User: The target is a PaaI family thioesterase from Alloalcanivorax.

Target sequence: MGQFDRIAEMMTPPFLRLLGVETVSIESGRVVSRLPVREALHQQNGYVHAGAVGTLADHTAGAAAGTLLDDAHMPLTAEYKVNMLRPALGVALVCEATVLKAGRALTVAESEVFAEDEQGQRKLIAKATVTLAIVPVR

Starting nanobody, numbered sequentially along the chain: DVQLVESGGGVVQPGGSLRLSCVASGYTIKYGVFGWYRQAPGKEREKVAHIKVSGKTEYADSAKGRFTISRDESKNTVYLQMNSLRPEDTAAYYCRAVNFFLRLFYWGQGTLVTVSS

A model of the two together, with the target as the first chain:
């Protein structure tokens, strides 16, 4: 936990830091992120805004793809589709992303977004498929 | 700000060994991708080794069997252990880190290795 708090901010894009996204775990081909819910993230009816859900799903999938790359390449999102399955209600959102297929030019990953209640129980609220282009790092 | 500082270079005889260190600040090495590069006088910079998030390593043909890249998370440091050194290994050695979330990469300032009798 503590090793992610301070230095993980250096690895989190500014928009993800604005939202408050935290990295929970990083493994080869799999990343888990968490987004504590606060009022600024709500849409008009008190659910977490779909934009925040989508951003969380895209970011986490990109990170998962990145874990498979060498120092000469990086992932760049080409497209993603998010299916909203339930209202995003909870104290936090948790996103689990897994690489489905790592090709030379493209990686396809899947993100599952859960809403977590005060007792840590989770409900699946969104699922995304993310296509990442693998581009050179100069 | 991210900084990479290499050390451990020096003058060594052929067949000798050196351990290069790259200390990172402002960047946690546990989840990063790192490489070692070298540049001999009059030549282009070339990759020597890299280490992925998984810990999987790959080496240039010229380094295989002689060099080992590793990392020590407790010291936020990446190493290059160089054994069986040859005069052709004489070069400035550079550490590189990549942040694939931000599409940023970083270079150290280099440490000089001279292999001569």
């Amino acid at each position: 936990m503590g090793q992610f708090d301070r230095i993980a901010e250096m690895m989190t894009p500014p928009f993800l830091r604005l939202l408050g996204v935290e990295t929970v775990s990083i493994e080869s081909g799999r990343v888990v992120s968490r987004l504590p819910v606060r009022e600024a993230l709500h849409q008009q009816n008190g659910y977490v805004h779909a934009g925040a859900v989508g951003t969380l799903a895209d970011h986490t999938a990109g990170a998962a793809a990145g874990t498979l790359l060498d120092d000469a390449h990086m992932p760049l999102t080409a497209e993603y589709k998010v299916n909203m399955l339930r209202p995003a209600l909870g104290v936090a959102l948790v996103c689990e992303a897994t690489v489905l297929k790592a090709g030379r030019a493209l990686t396809v990953a899947e993100s599952e977004v859960f809403a977590e209640d005060e007792q840590g129980q989770r409900k699946l609220i969104a699922k995304a498929t993310v296509t990442l282009a693998i581009v050179p790092v100069r | 700000d991210v900084q990479l500082v290499e050390s451990g270079g020096g003058v060594v005889q052929p067949g000798g060994s050196l351990r290069l260190s790259c200390v990172a600040s402002g960047y946690t090495i546990k989840y990063g991708v790192f490489g070692w590069y070298r540049q001999a006088p009059g030549k282009e910079r070339e990759k020597v080794a890299h280490i992925k998030v998984s810990g999987k390593t790959e080496y240039a043909d010229s380094a295989k069997g002689r060099f080992t890249i590793s990392r020590d998370e407790s010291k936020n440091t990446v190493y290059l252990q160089m054994n069986s050194l040859r005069p052709e290994d004489t070069a400035a050695y550079y550490c590189r880190a990549v942040n694939f979330f931000l599409r940023l990469f970083y270079w150290g300032q280099g440490t000089l290795v001279t292999v001569s009798s």

All structures and binding effects here are computed estimates, untested by experiment.

Were the binder to carry F34Y in CDR1 and N99Q in CDR3, how would it fare?

Expert: Likely worse than the starting design, which remains the running best. The binder's Phe34 grazes target Asp71, and its Asn99 hydrogen-bonds to the target's Met10 backbone. The longer glutamine might disturb that bond, but the mutant has no reliable pose to show which substitution matters.

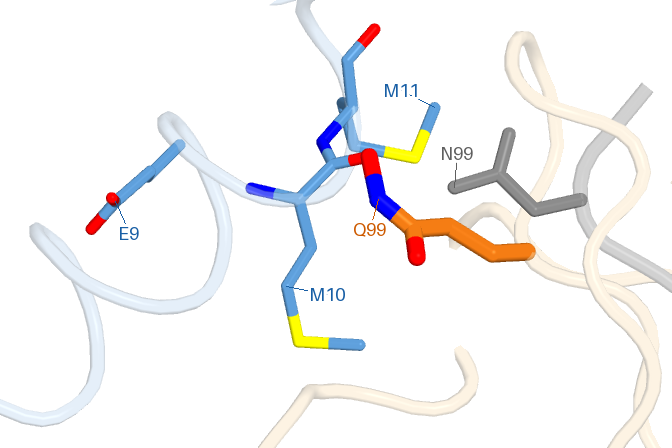
N99Q near target Glu9, Met10 and Met11, with the old side chain gray, the new one orange and target residues blue. Throughout, dashed lines are the polar contacts of just the one model drawn; the discussion ignores those that don't recur across predictions.

User: Statement: V98R with F100L, both in CDR3, would impair recognition. True?

Expert: Not true; predicted recognition improves, making this the running best. Arg98 keeps valine's contact with target Asp71 and hydrogen-bonds to the backbone of Gly66, Leu69, Asp70 and His73. Leu100 retains phenylalanine's contact with target Gly66 and adds Ile26 and Thr67. The binder's Arg96 also gains a salt bridge to Asp71. Either substitution could be responsible.

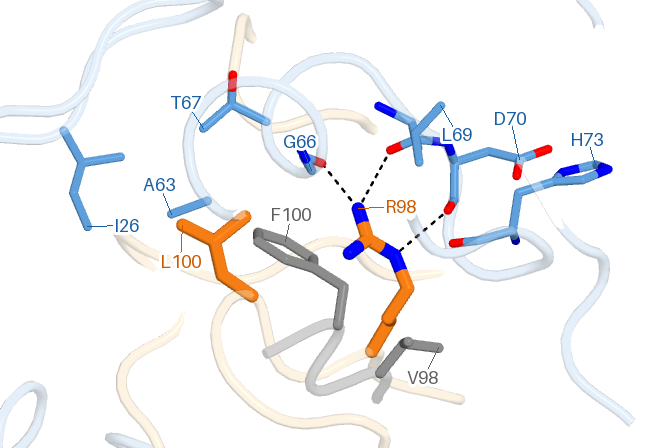
V98R and F100L with target Ile26, Gly66, Thr67, Leu69, Asp70 and His73.

User: Good or bad for binding: V33T, S54T, L100F and F101L together?

Expert: Very bad, by prediction. In the running best, Val33 rests against target Asp70 and Asp71, Ser54 brushes Ser28, Leu100 meets Ile26, Gly66 and Thr67, and Phe101 meets Thr23, Ile26, His59 and Ala63. The mutant cannot be placed with confidence, so the cause is unclear.

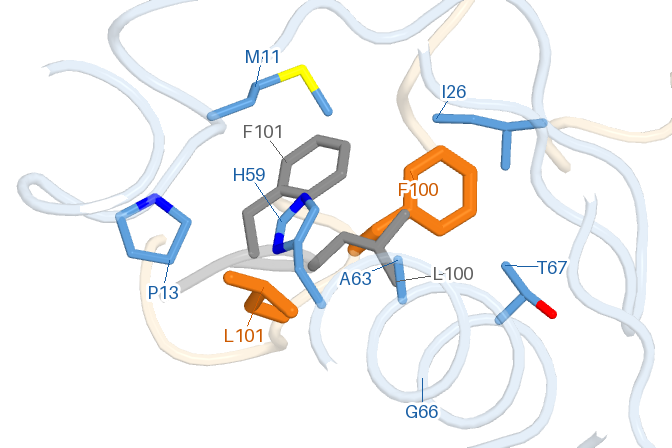
F101L and L100F near target Ile26, His59, Ala63, Gly66 and Thr67.

User: True or false: the S54H mutant, altered in CDR2, would outperform the running best.

Expert: False, it is expected to underperform. Where serine only skims target Ser28, histidine lies against Ile26, Glu27 and Ser28 and hydrogen-bonds to the Ile26 and Glu27 backbone. Meanwhile, binder Lys52 loses target Asp70 and binder Leu102 loses Thr12. Those losses may offset the gains, but the contacts don't clearly explain the result.

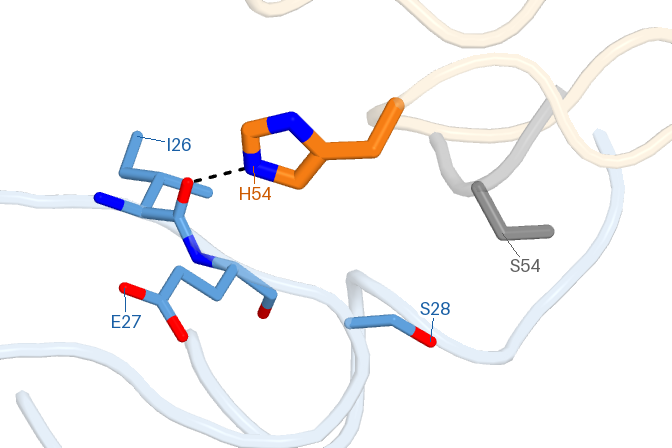
S54H beside target Ile26, Glu27 and Ser28.

User: Does V33P with F101L make this a better binder?

Expert: No, a far worse one in the prediction. The substitutions alter the CDR1 contact with target Asp70 and Asp71 and the CDR3 contact around His59 and Ala63. No dependable pose emerges to show what replaces them.

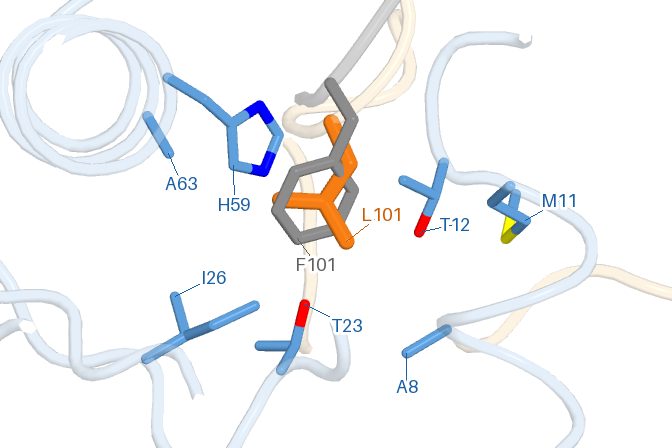
F101L near target Met11, Thr23, Ile26, His59 and Ala63.

User: Is the R96N mutant predicted to be the better binder?

Expert: No, predicted far worse, with no convincing pose. Arg96 in CDR3 forms a salt bridge with target Asp71, which the short, neutral asparagine cannot do. As this is a lone substitution, it suggests that arginine's charge or reach matters beside this acidic loop.

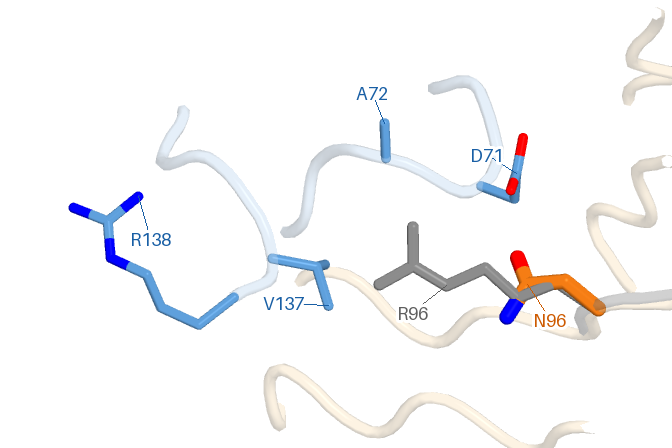
R96N laid onto the earlier design's pose, near target Asp71, Ala72, Val137 and Arg138.

User: Were the binder to carry K52P and F101L, how would it fare?

Expert: Likely worse than the running best. Lys52 in CDR2 hydrogen-bonds to the target's Leu68 backbone and touches Leu69 and Asp70, while proline makes no lasting contact. Leu101 keeps target His59 and Ala63 but trades Thr23 and Ile26 for Met11. The binder's Leu100 also loses Gly66 and Thr67, so both loops seem to loosen.

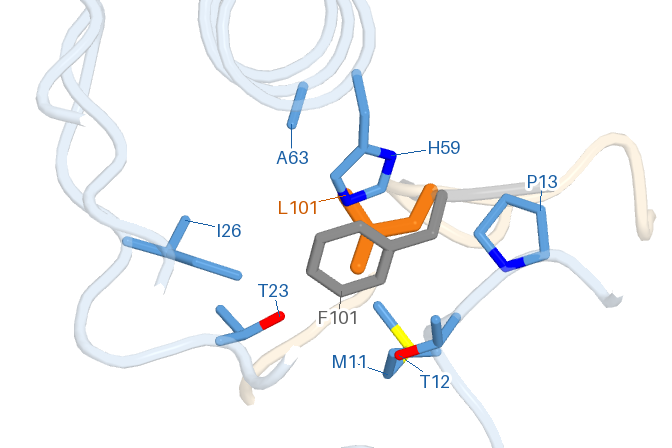
F101L among target Met11, Thr23, Ile26, His59 and Ala63.

User: Statement: T28P, V33P, K52I and F101L together would impair recognition. True?

Expert: Not true; modeled recognition improves, and all four carry forward. In CDR1, Pro28 settles against target Ile7, which threonine only grazes, and Pro33 keeps valine's contacts with Asp70 and Asp71. Ile52 gives up lysine's hydrogen bond but still meets target Leu69 and Asp70, while Leu101 sits against Met11 and Ala63. V33P and F101L fare badly as a pair, so their effect apparently depends on the accompanying substitutions.

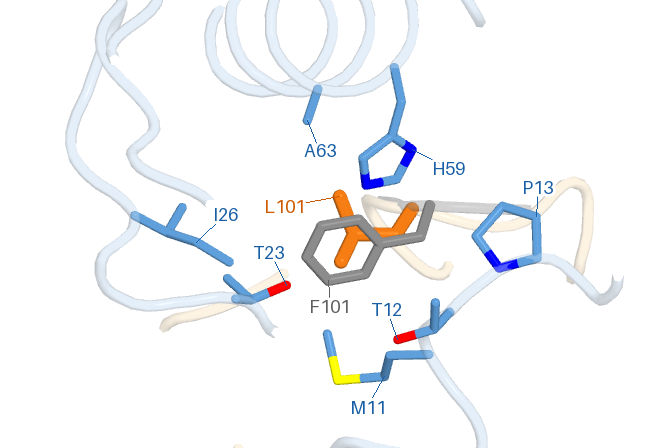
F101L with target Met11, Thr23, Ile26, His59 and Ala63.

User: Good or bad for binding: S54R with R96V?

Expert: Predicted to be very bad, with the pose left uncertain. In the running best, Ser54 brushes target Ser28, and Arg96 only lightly contacts Asp71, Ala72 and Val137. Removing Arg96 may again be costly, although the bulkier residue at 54 could contribute.

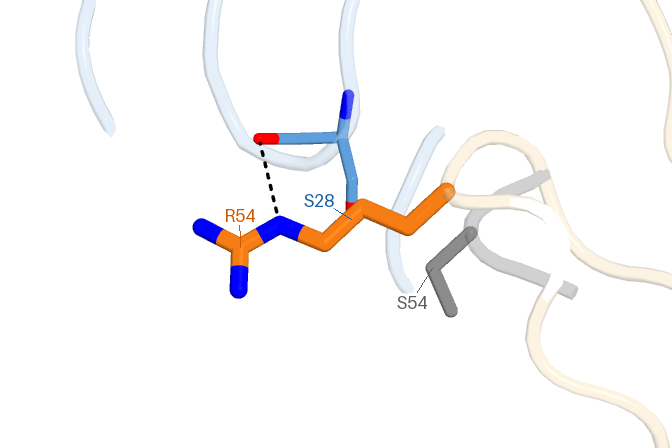
S54R beside target Ser28.

User: True or false: the H50N and R96Y mutant would outperform the running best.

Expert: False, it is expected to underperform by a wide margin. His50 in CDR2 lies against target Asp70 and Arg96 lies near Asp71, so both substitutions affect the same acidic loop. There is no trustworthy pose, but the result fits a preference for positive charge at 96.

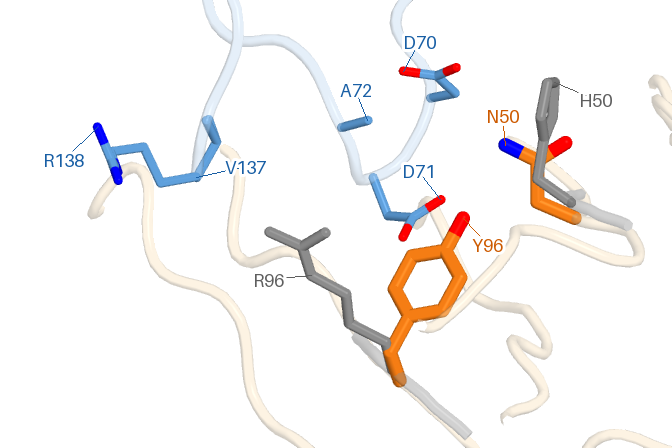
R96Y and H50N laid onto the earlier design's pose, near target Asp70, Asp71 and Val137.

User: Does R103W in CDR3 make this a better binder?

Expert: Yes, in the prediction, and it becomes the running best. Arginine contacts target Met74; tryptophan keeps that contact and reaches Val135, while binder Arg98 also gains Met74. A broad aromatic ring probably covers these nonpolar side chains better than a charged group does.

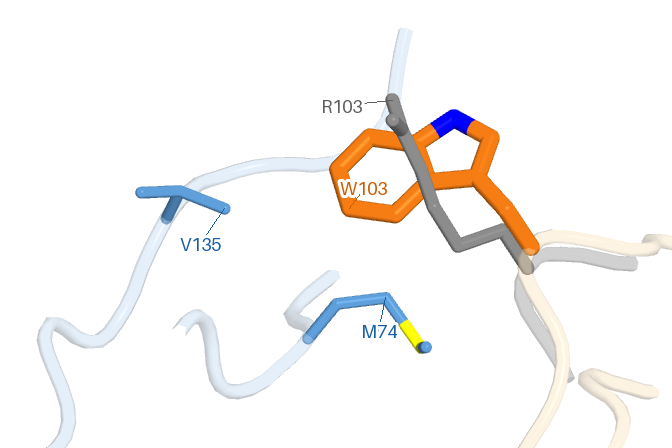
R103W beside target Met74 and Val135.

User: Is the mutant with I29V and R98V predicted to be the better binder?

Expert: Yes, predicted better, so both are kept. Neither residue at CDR1 position 29 makes sustained target contact. Val98 retains only target Asp71, giving up arginine's backbone hydrogen bonds to Gly66, Asp70 and His73. Nearby, binder Leu100 gains target Ala63, Leu101 gains Met10 and Trp103 gains Gly66, though a few other contacts disappear. CDR3 may be settling differently, and those hydrogen bonds appear dispensable in this background.

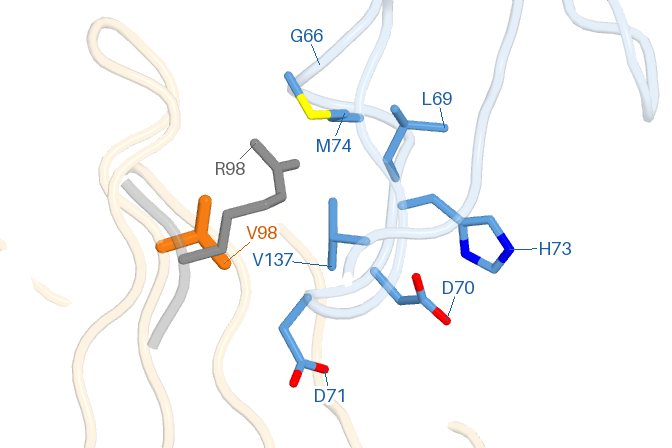
R98V near target Gly66, Asp70, Asp71, His73 and Met74.

User: Were the binder to carry P33R and W103F, how would it fare?

Expert: Likely far worse than the running best. Pro33 sits against target Asp70 and Asp71, and Trp103 covers Gly66, Met74 and Pro75. Arginine might crowd the first site despite its complementary charge, or phenylalanine might underfill the second. Without a credible pose, both remain guesses.

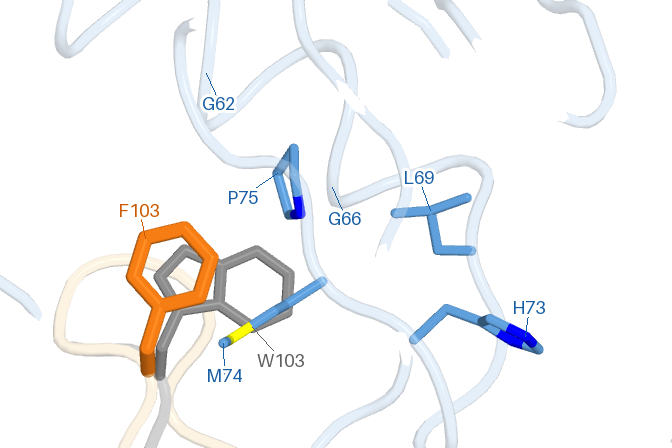
W103F near target Gly66, Met74 and Pro75.

User: Statement: Y31W in CDR1 would impair recognition. True?

Expert: True, the prediction is that recognition suffers. Tyrosine contacts target Ile7, Met10 and Ile26, whereas tryptophan keeps only Ile26 and adds Thr23. The pose shifts, and binder Tyr27 and Leu101 both lose Met10. The larger ring seems to fit poorly by the target's N-terminal segment.

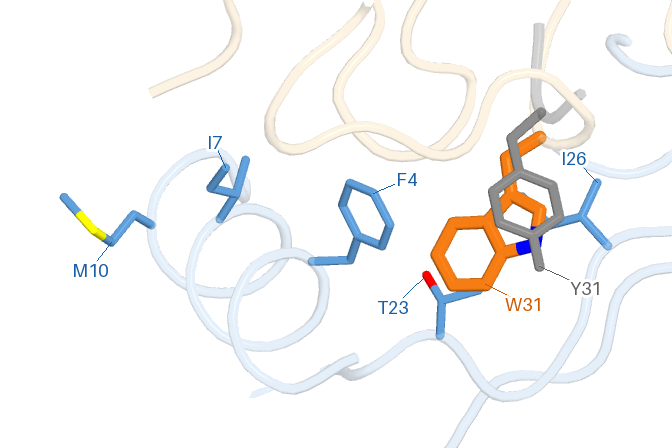
Y31W among target Ile7, Met10, Thr23 and Ile26.

User: Good or bad for binding: P28N, I52L, L101F and W103R together?

Expert: Very bad, as modeled. Asn28 loses proline's contact with target Arg6 and only skims Met10. Leu52 touches target Asp70 as isoleucine does, and Phe101 exchanges Met10 and Thr23 for Met11, Ile26 and Ala63. Arg103 keeps target Met74 and hydrogen-bonds to the Pro75 backbone, but covers less than tryptophan. Undoing the favorable R103W plausibly contributes, though its share cannot be separated.

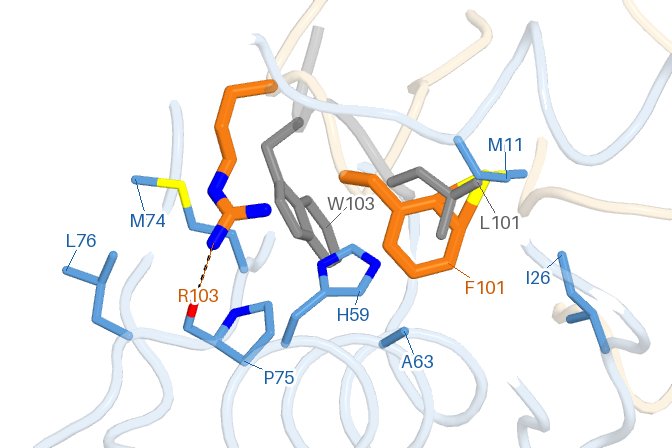
L101F and W103R with target Met11, Ile26, Ala63, Met74 and Pro75.

User: Which design is best overall?

Expert: The one carrying T28P, I29V, V33P, K52I, F100L, F101L and R103W, with position 98 back to valine. It is predicted to bind far better than the start, and its modeled interface is confident.

Final sequence: DVQLVESGGGVVQPGGSLRLSCVASGYPVKYGPFGWYRQAPGKEREKVAHIIVSGKTEYADSAKGRFTISRDESKNTVYLQMNSLRPEDTAAYYCRAVNLLLWLFYWGQGTLVTVSS

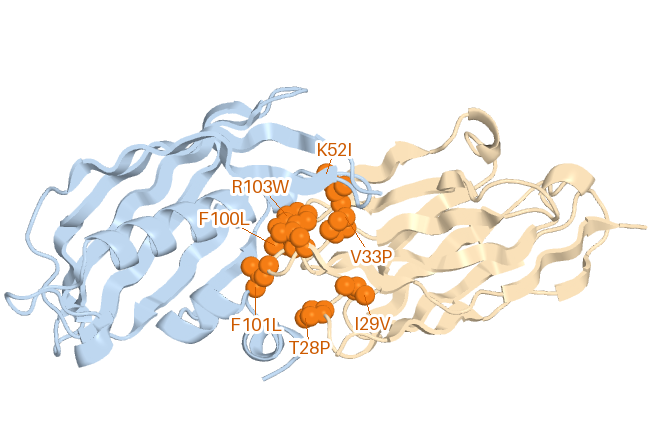
The whole final complex, target pale blue and binder pale orange, with side chains that differ from the start as orange spheres.

User: What does this target want from a binder?

Expert: The predictions favor a largely nonpolar CDR3. The binder's Leu100 meets target Ala63 and Thr67, Leu101 meets Met10 and Thr23, and Leu102 meets Met11 through Pro13. Trp103, the only gain from a lone substitution, covers target Gly66, Met74 and Pro75. In CDR1, Tyr27, Pro28 and Tyr31 gather around target Met10.

The target's Asp70 and Asp71 form the other anchor. They take salt bridges from the binder's framework Lys47, and Asp71 takes a hydrogen bond from Tyr37, though neither binder position is varied. Binder Pro33, His50, Ile52, Arg96 and Val98 surround this acidic pair.

The predictions argue against replacing the binder's Arg96, enlarging Tyr31 to tryptophan or giving up Trp103, and no mutant that enlarges Ser54 does better. Extra hydrogen bonds alone are a poor guide here, and substitutions at 33, 52 and 101 are best judged in combination.